Mutating a nanobody against a Vibrio tetratricopeptide repeat protein

The target was a tetratricopeptide repeat protein from Vibrio, possibly a single domain of it.

Target sequence: MDNVEFHLAKAVIHYLSEEYADAESIFEKLSSDGNLEGRYHLASMHILSLTSKSSVRKGIELYQSAAESGHVNSQVELGNIYYEDIYRRPNLKKAKHWFARSPHIMINI

Starting nanobody, numbered sequentially along the chain: QVQLVESGGGLVQAGDSLRLACAASGITFSKYLMGWFRQAPGKEREYIARISPKEGITYYADSVKGRYTISRDNAKNTAYLQMNSLKPEDTANYYCAAISVDYYAILSGRYKYWGQGTQVTVSS

Predicted structure:
């Protein structure tokens, strides 16, 4: 069994059980070890304010780091954040930039 | 199916208070982050407050911090926005939004819902 895949699955089980602090702890370890999927999930938890450690600023920083390293879902989410003004003022130039790097997103800006 | 219905808007005077409600149906409310946004004519939509589903962790935009309070009543499937010390610049259409924290909804991209809005007008 891939050790990373085991830890990701364990974190998801915690998340699904609403054990957010435990899920967060595992995703933090994965992110600090350079795992982009773990970093993506950690960023999502920050954005959704699921724990007392959550911070929108931190979530965007984590998405940015993962997106710069080529993580596709992080690029999509960062594009959504700049486009939709859910968590900050819209920036359509940055939204277009990140959507353009994702091959699965139709750009309609 | 999923419906978010805002209420409580109206015309008030500067300095007044107003309480908005967002009644949700068609979702498991306790699994949704609830947020409030506003849009004044000719201006960009502004994110103003949100509250997490489980621990009730809140965030406020600087423009409303100290004057607005977001809350939720999971038994009534309703989020509230208490707005105090209202100013003419608070005049806007106010929208609630519900954002799923469900892992698979996020993966599928089907995790955000918007209400239709309620107008708040603050006269000087």
């Amino acid at each position: 069994m891939d050790n990373v895949e085991f830890h990701l699955a364990k974190a998801v089980i915690h998340y699904l059980s609403e054990e957010y602090a435990d899920a967060e702890s595992i995703f933090e370890k994965l992110s600090s070890d350079g795992n982009l999927e773990g970093r993506y999930h950690l960023a999502s938890m920050h954005i959704l304010s699921l724990t007392s450690k959550s911070s929108v600023r931190k979530g965007i920083e984590l998405y940015q780091s993962a997106a710069e390293s080529g993580h596709v879902n992080s690029q999509v989410e960062l594009g959504n954040i700049y486009y939709e003004d859910i968590y900050r003022r819209p920036n359509l130039k940055k939204a277009k930039h990140w959507f353009a790097r994702s091959p699965h997103i139709m750009i309609n800006i | 199916q999923v419906q978010l219905v805002e209420s409580g808007g109206g015309l008030v005077q500067a300095g007044d208070s107003l309480r908005l409600a967002c009644a949700a149906s068609g979702i498991t409310f306790s699994k949704y982050l609830m947020g409030w946004f506003r849009q004044a004519p000719g201006k960009e939509r502004e994110y103003i407050a949100r509250i997490s589903p489980k621990e009730g962790i809140t965030y406020y935009a600087d423009s409303v911090k100290g004057r607005y309070t977001i809350s939720r009543d999971n038994a009534k499937n309703t989020a509230y926005l208490q707005m105090n010390s209202l100013k003419p610049e608070d005049t806007a259409n106010y929208y609630c939004a519900a954002i799923s924290v469900d892992y698979y909804a996020i993966l599928s991209g089907r995790y955000k819902y918007w209400g239709q809005g309620t107008q708040v007008t603050v006269s000087s």

All structures and changes in binding came from a prediction model's assessment of each interface, and none was measured.

The first candidate, L33R in the binder's CDR1, was expected to reduce affinity. L33 had rested against L48 on a target helix, and with arginine the model could not place the nanobody reliably. A long, charged side chain probably made a poor partner for that leucine.

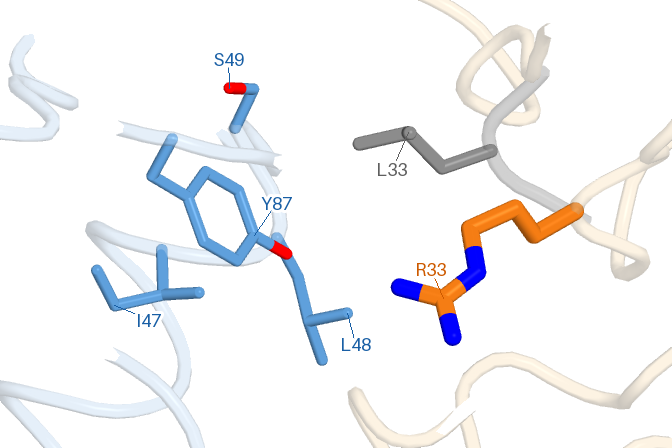
L33R is shown near target I47, L48, S49 and Y87, with the old side chain gray, the new one orange and target residues blue. Here and below, any dashes link polar atoms that lie close in one sampled model; the text counts only contacts that most of the models share.

Combining I57R with I99L also lowered the expected affinity. In CDR2, I57 had lain against target loop residues S49 and T51, while I99 in CDR3 only grazed target L48, I86 and Y87. No dependable complex emerged, and neither mutation could be singled out.

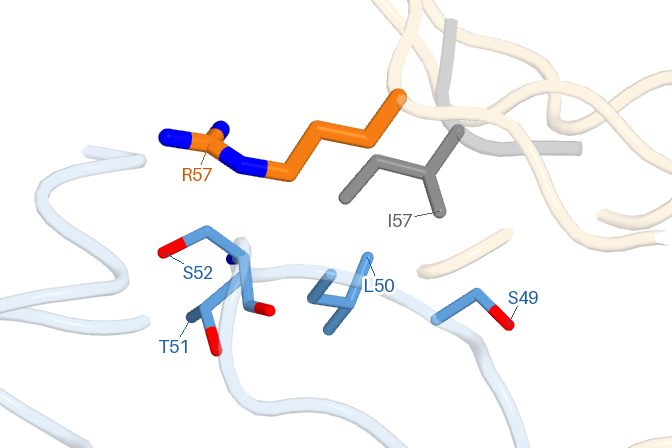
I57R is shown beside target S49, L50, T51 and S52.

L33V with Y103R was likewise expected to reduce affinity, and the binding mode became uncertain. Valine shortened the side chain facing target L48, and arginine replaced a CDR3 ring that had leaned on target V12, Y15 and H41. Either could have spoiled a largely nonpolar contact.

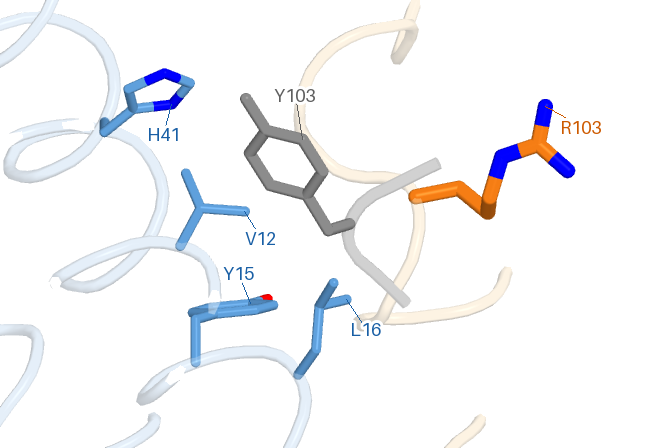
Y103R is shown with target V12, Y15, L16 and H41.

The CDR3 pair L107N and S108V was expected to enhance affinity and became the running best. S108 had made no consistent contact, whereas V108 nestled against target S44, I47 and L48, and its backbone hydrogen bonded to target E77. Position 107 went from brushing target Y40 to brushing E77 and N80, and binder R50 gained a hydrogen bond to the target's I47 backbone. Valine covering a hydrophobic patch was a plausible explanation, though the mutations were never separated.

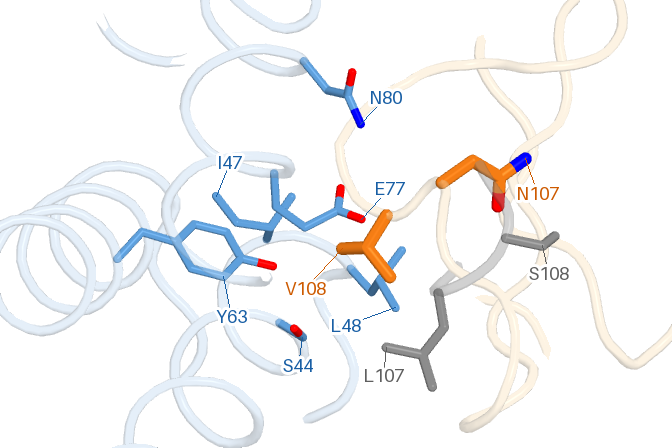
S108V and L107N are shown near target S44, I47, L48, E77 and N80, with the old binder superimposed on the new pose.

On this background, L33R was expected to reduce affinity sharply. The leucine that met target L48 was gone, and again the model found no convincing arrangement of the two proteins.

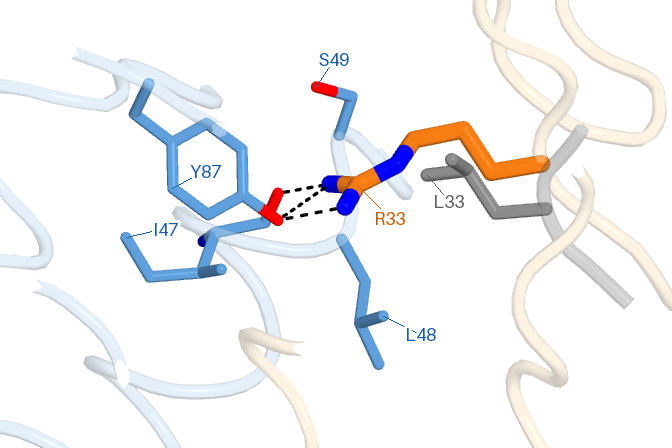
L33R is shown among target I47, L48, S49 and Y87.

For R50D with D102Y, the expectation was a large loss of affinity. R50 in CDR2 had hydrogen bonded to target S49 and the I47 backbone, while D102 in CDR3 only skimmed target Y15. Aspartate is much shorter than arginine and cannot donate to a backbone carbonyl, but with no reliable complex, the added tyrosine could not be ruled out as a cause.

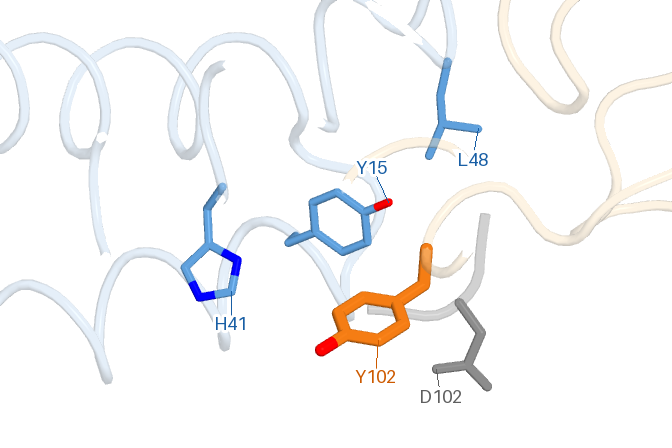
D102Y is shown near target Y15, H41 and L48, with the variant overlaid on the earlier pose.

Y59L with Y103T left the expected affinity about the same, and the running best was kept. Y59 in CDR2 had touched target S49 and hydrogen bonded to the S54 backbone, whereas leucine met target V56. Y103 had contacted target V12, Y15 and H41, with a hydrogen bond to the histidine, but threonine held on to none of them. Binder Y104 shifted from target L16 to H41 and may have compensated. In this combination, neither replaced tyrosine appeared indispensable.

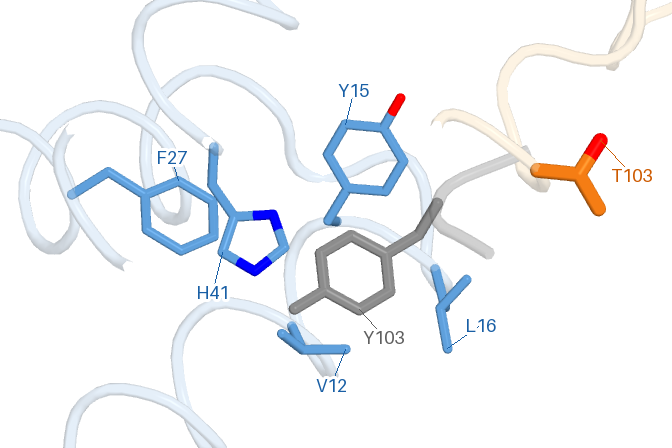
Y103T is shown with target V12, Y15, L16, F27 and H41.

Y103F alone was expected to enhance affinity and was carried forward. The ring gave up its hydrogen bond to target H41 but stayed against V12, Y15 and H41, and now reached F27 too. This suggested that the site rewarded a nonpolar ring more than a hydroxyl. Elsewhere, binder N107 settled against target N80 and V108 against E77, while Y104 left target L16 and V108 left I47.

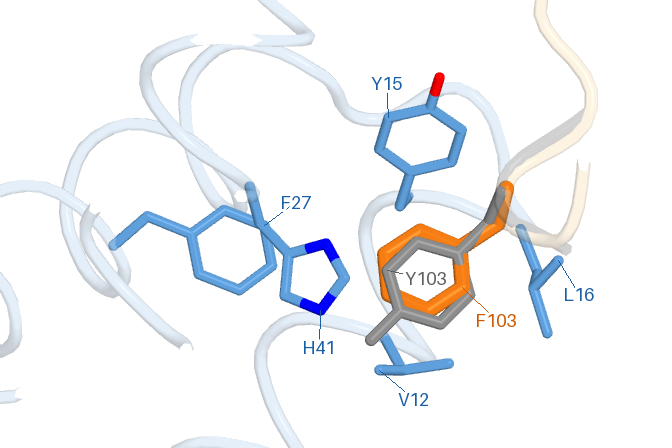
Y103F is shown among target V12, Y15, L16, F27 and H41.

L33R together with I99V was expected to reduce affinity greatly. Both positions kept their contact with target L48, and R33 added a hydrogen bond to the target's I47 backbone. However, binder S52 lost its bond to the target's S49 backbone, and N107 drew away from target N80. Given its earlier results, arginine was the likelier cause.

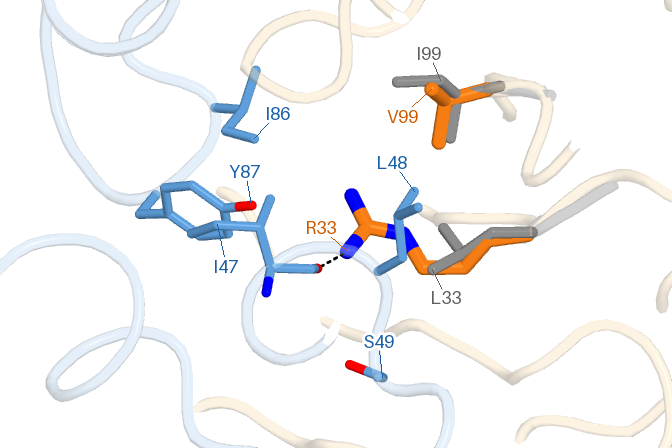
L33R and I99V are shown near target I47, L48, S49, I86 and Y87.

With I57L and I99V, expected affinity rose, and this candidate became the running best. L57 met target T51 as isoleucine had, and V99 still met target L48. Binder Y59 gained a hydrogen bond to the T51 backbone, while N107 and V108 lost their side-chain packing with target N80 and E77, respectively. These small shifts did not clearly explain the gain, and neither mutation could take the credit alone.

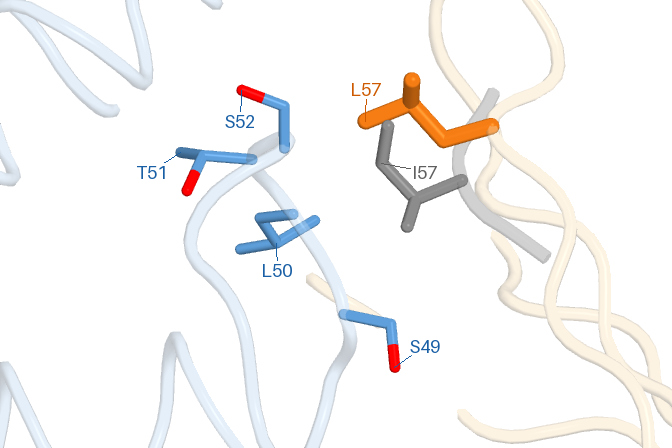
I57L is shown beside target S49, L50, T51 and S52.

Pairing L33R with K112D brought a steep fall in expected affinity and left the complex poorly defined. K112 in CDR3 had formed a salt bridge with target E84 in the starting design but no longer made a lasting contact. Replacing the leucine against target L48 could have accounted for the result, so little was learned about the aspartate.

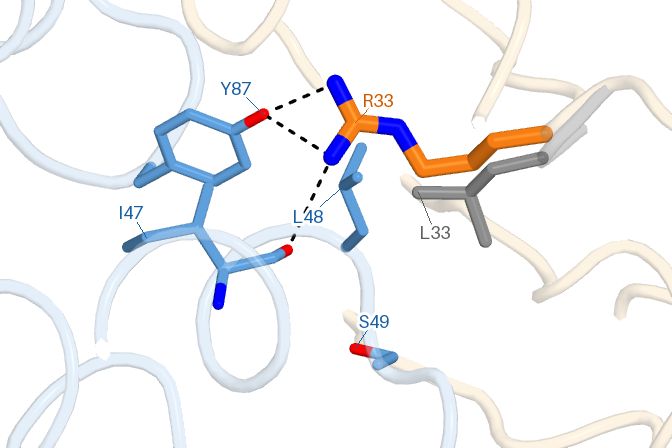
L33R is shown with target I47, L48, S49 and Y87.

R50I was expected to reduce affinity severely. The arginine had both lain against target S49 and hydrogen bonded to it, and without it the model could not settle on a pose. Since the candidate containing aspartate had also fared badly, position 50 probably needed arginine's reach and hydrogen bond donors.

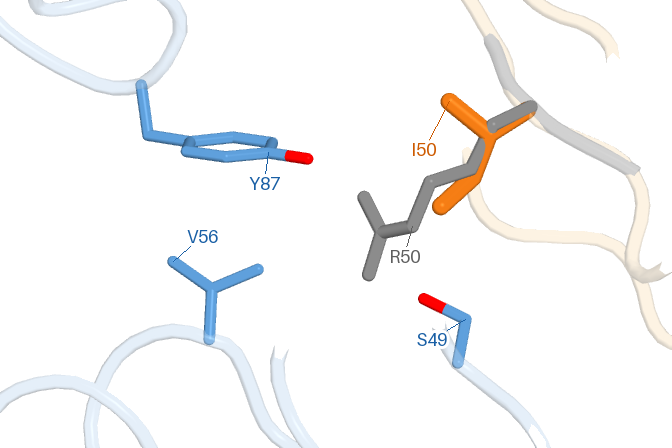
R50I is shown near target S49, V56 and Y87, with the variant overlaid on the earlier pose.

Tried alone on the running best, L33R was expected to cost a great deal of affinity. R33 stayed against target L48 and hydrogen bonded to the I47 backbone, and framework Y47 of the binder picked up target I86. Yet binder Y59 lost both its contact with target S49 and its bond to the T51 backbone. The new bonding apparently did not make up for placing a charge at a hydrophobic contact and unsettling CDR2.

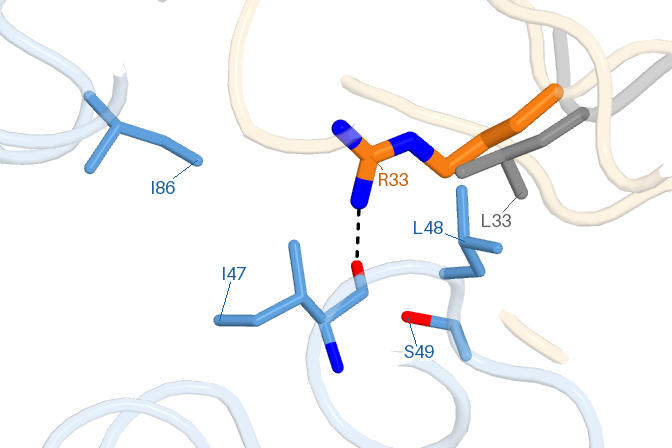
L33R is shown beside target I47, L48, S49 and I86.

L33R with E55G gave a much lower expected affinity, with no trustworthy placement of the binder. E55 in CDR2 had no regular partner on the target, so the change opposite target L48 was the simpler explanation.

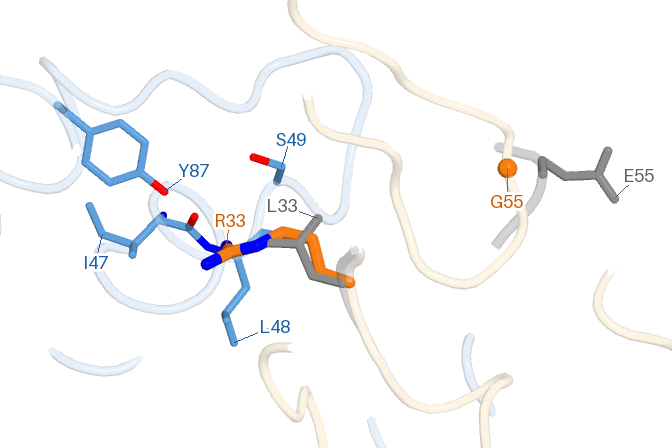
L33R and E55G are shown with target I47, L48, S49 and Y87, with the variant overlaid on the earlier pose.

The combination of L33R and Y111I was also expected to reduce affinity substantially. R33 touched target L48 and Y87 and hydrogen bonded to Y87 and the I47 backbone. In CDR3, Y111 had rested on target I86, which isoleucine scarcely reached. Binder Y59 again let go of target S49 and T51, and V99 left target L48, so the arginine's new bonds came with losses on either side.

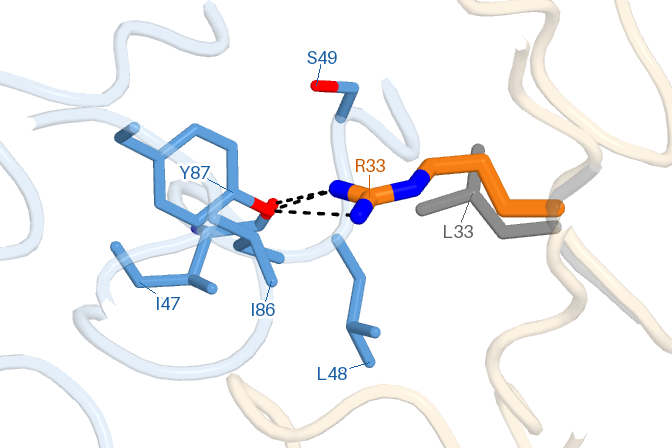
L33R is shown among target I47, L48, S49, I86 and Y87.

L33R with S100Y produced a large drop in expected affinity, and no credible complex. L33 had sat against target L48, which S100 in CDR3 only brushed. Tyrosine may have added crowding, but arginine alone had already been enough for a loss of this kind.

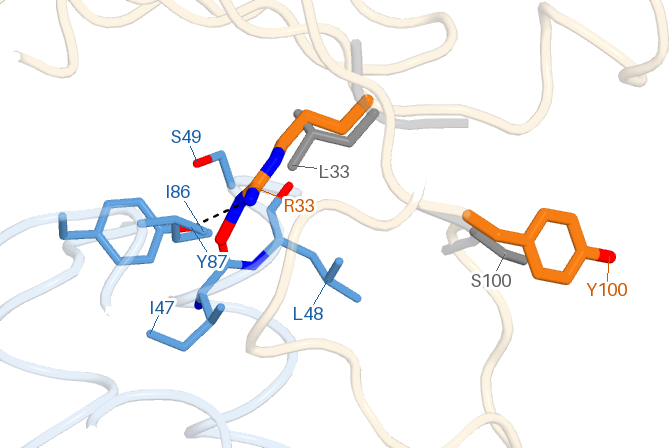
L33R and S100Y are shown near target I47, L48, S49, I86 and Y87.

The best design overall carried I57L, I99V, Y103F, L107N and S108V. It was expected to have much higher affinity than the starting nanobody, although its modelled interface was only moderately confident.

Final sequence: QVQLVESGGGLVQAGDSLRLACAASGITFSKYLMGWFRQAPGKEREYIARISPKEGLTYYADSVKGRYTISRDNAKNTAYLQMNSLKPEDTANYYCAAVSVDFYAINVGRYKYWGQGTQVTVSS

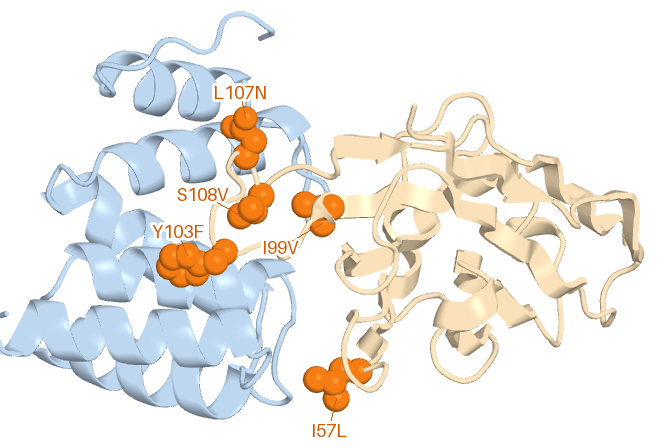
The whole final complex is shown with the target pale blue, the binder pale orange and the side chains that differ from the start as orange spheres.

The predictions favored a binder that surrounded target L48 with aliphatic side chains, here L33, V99, V101 and V108. At the patch formed by target V12, Y15, F27 and H41, they preferred phenylalanine to tyrosine at binder position 103, though threonine was tolerated alongside Y59L. Along the target loop from S49 to T51, they favored arginine at binder position 50 to hydrogen bond with S49, supported in the final model by L57 and Y59.

The backbone of binder residues 107 to 109 hydrogen bonded to target E77, with N107 also bonding to target N80, while binder F37 and Y111 covered target I86. These contacts were part of the favored design, but their separate contributions were not established. The clearest things to avoid were replacing R50 with a short acidic or hydrophobic residue and putting arginine at position 33, which lowered predicted affinity in every candidate that carried it, even when it made new hydrogen bonds.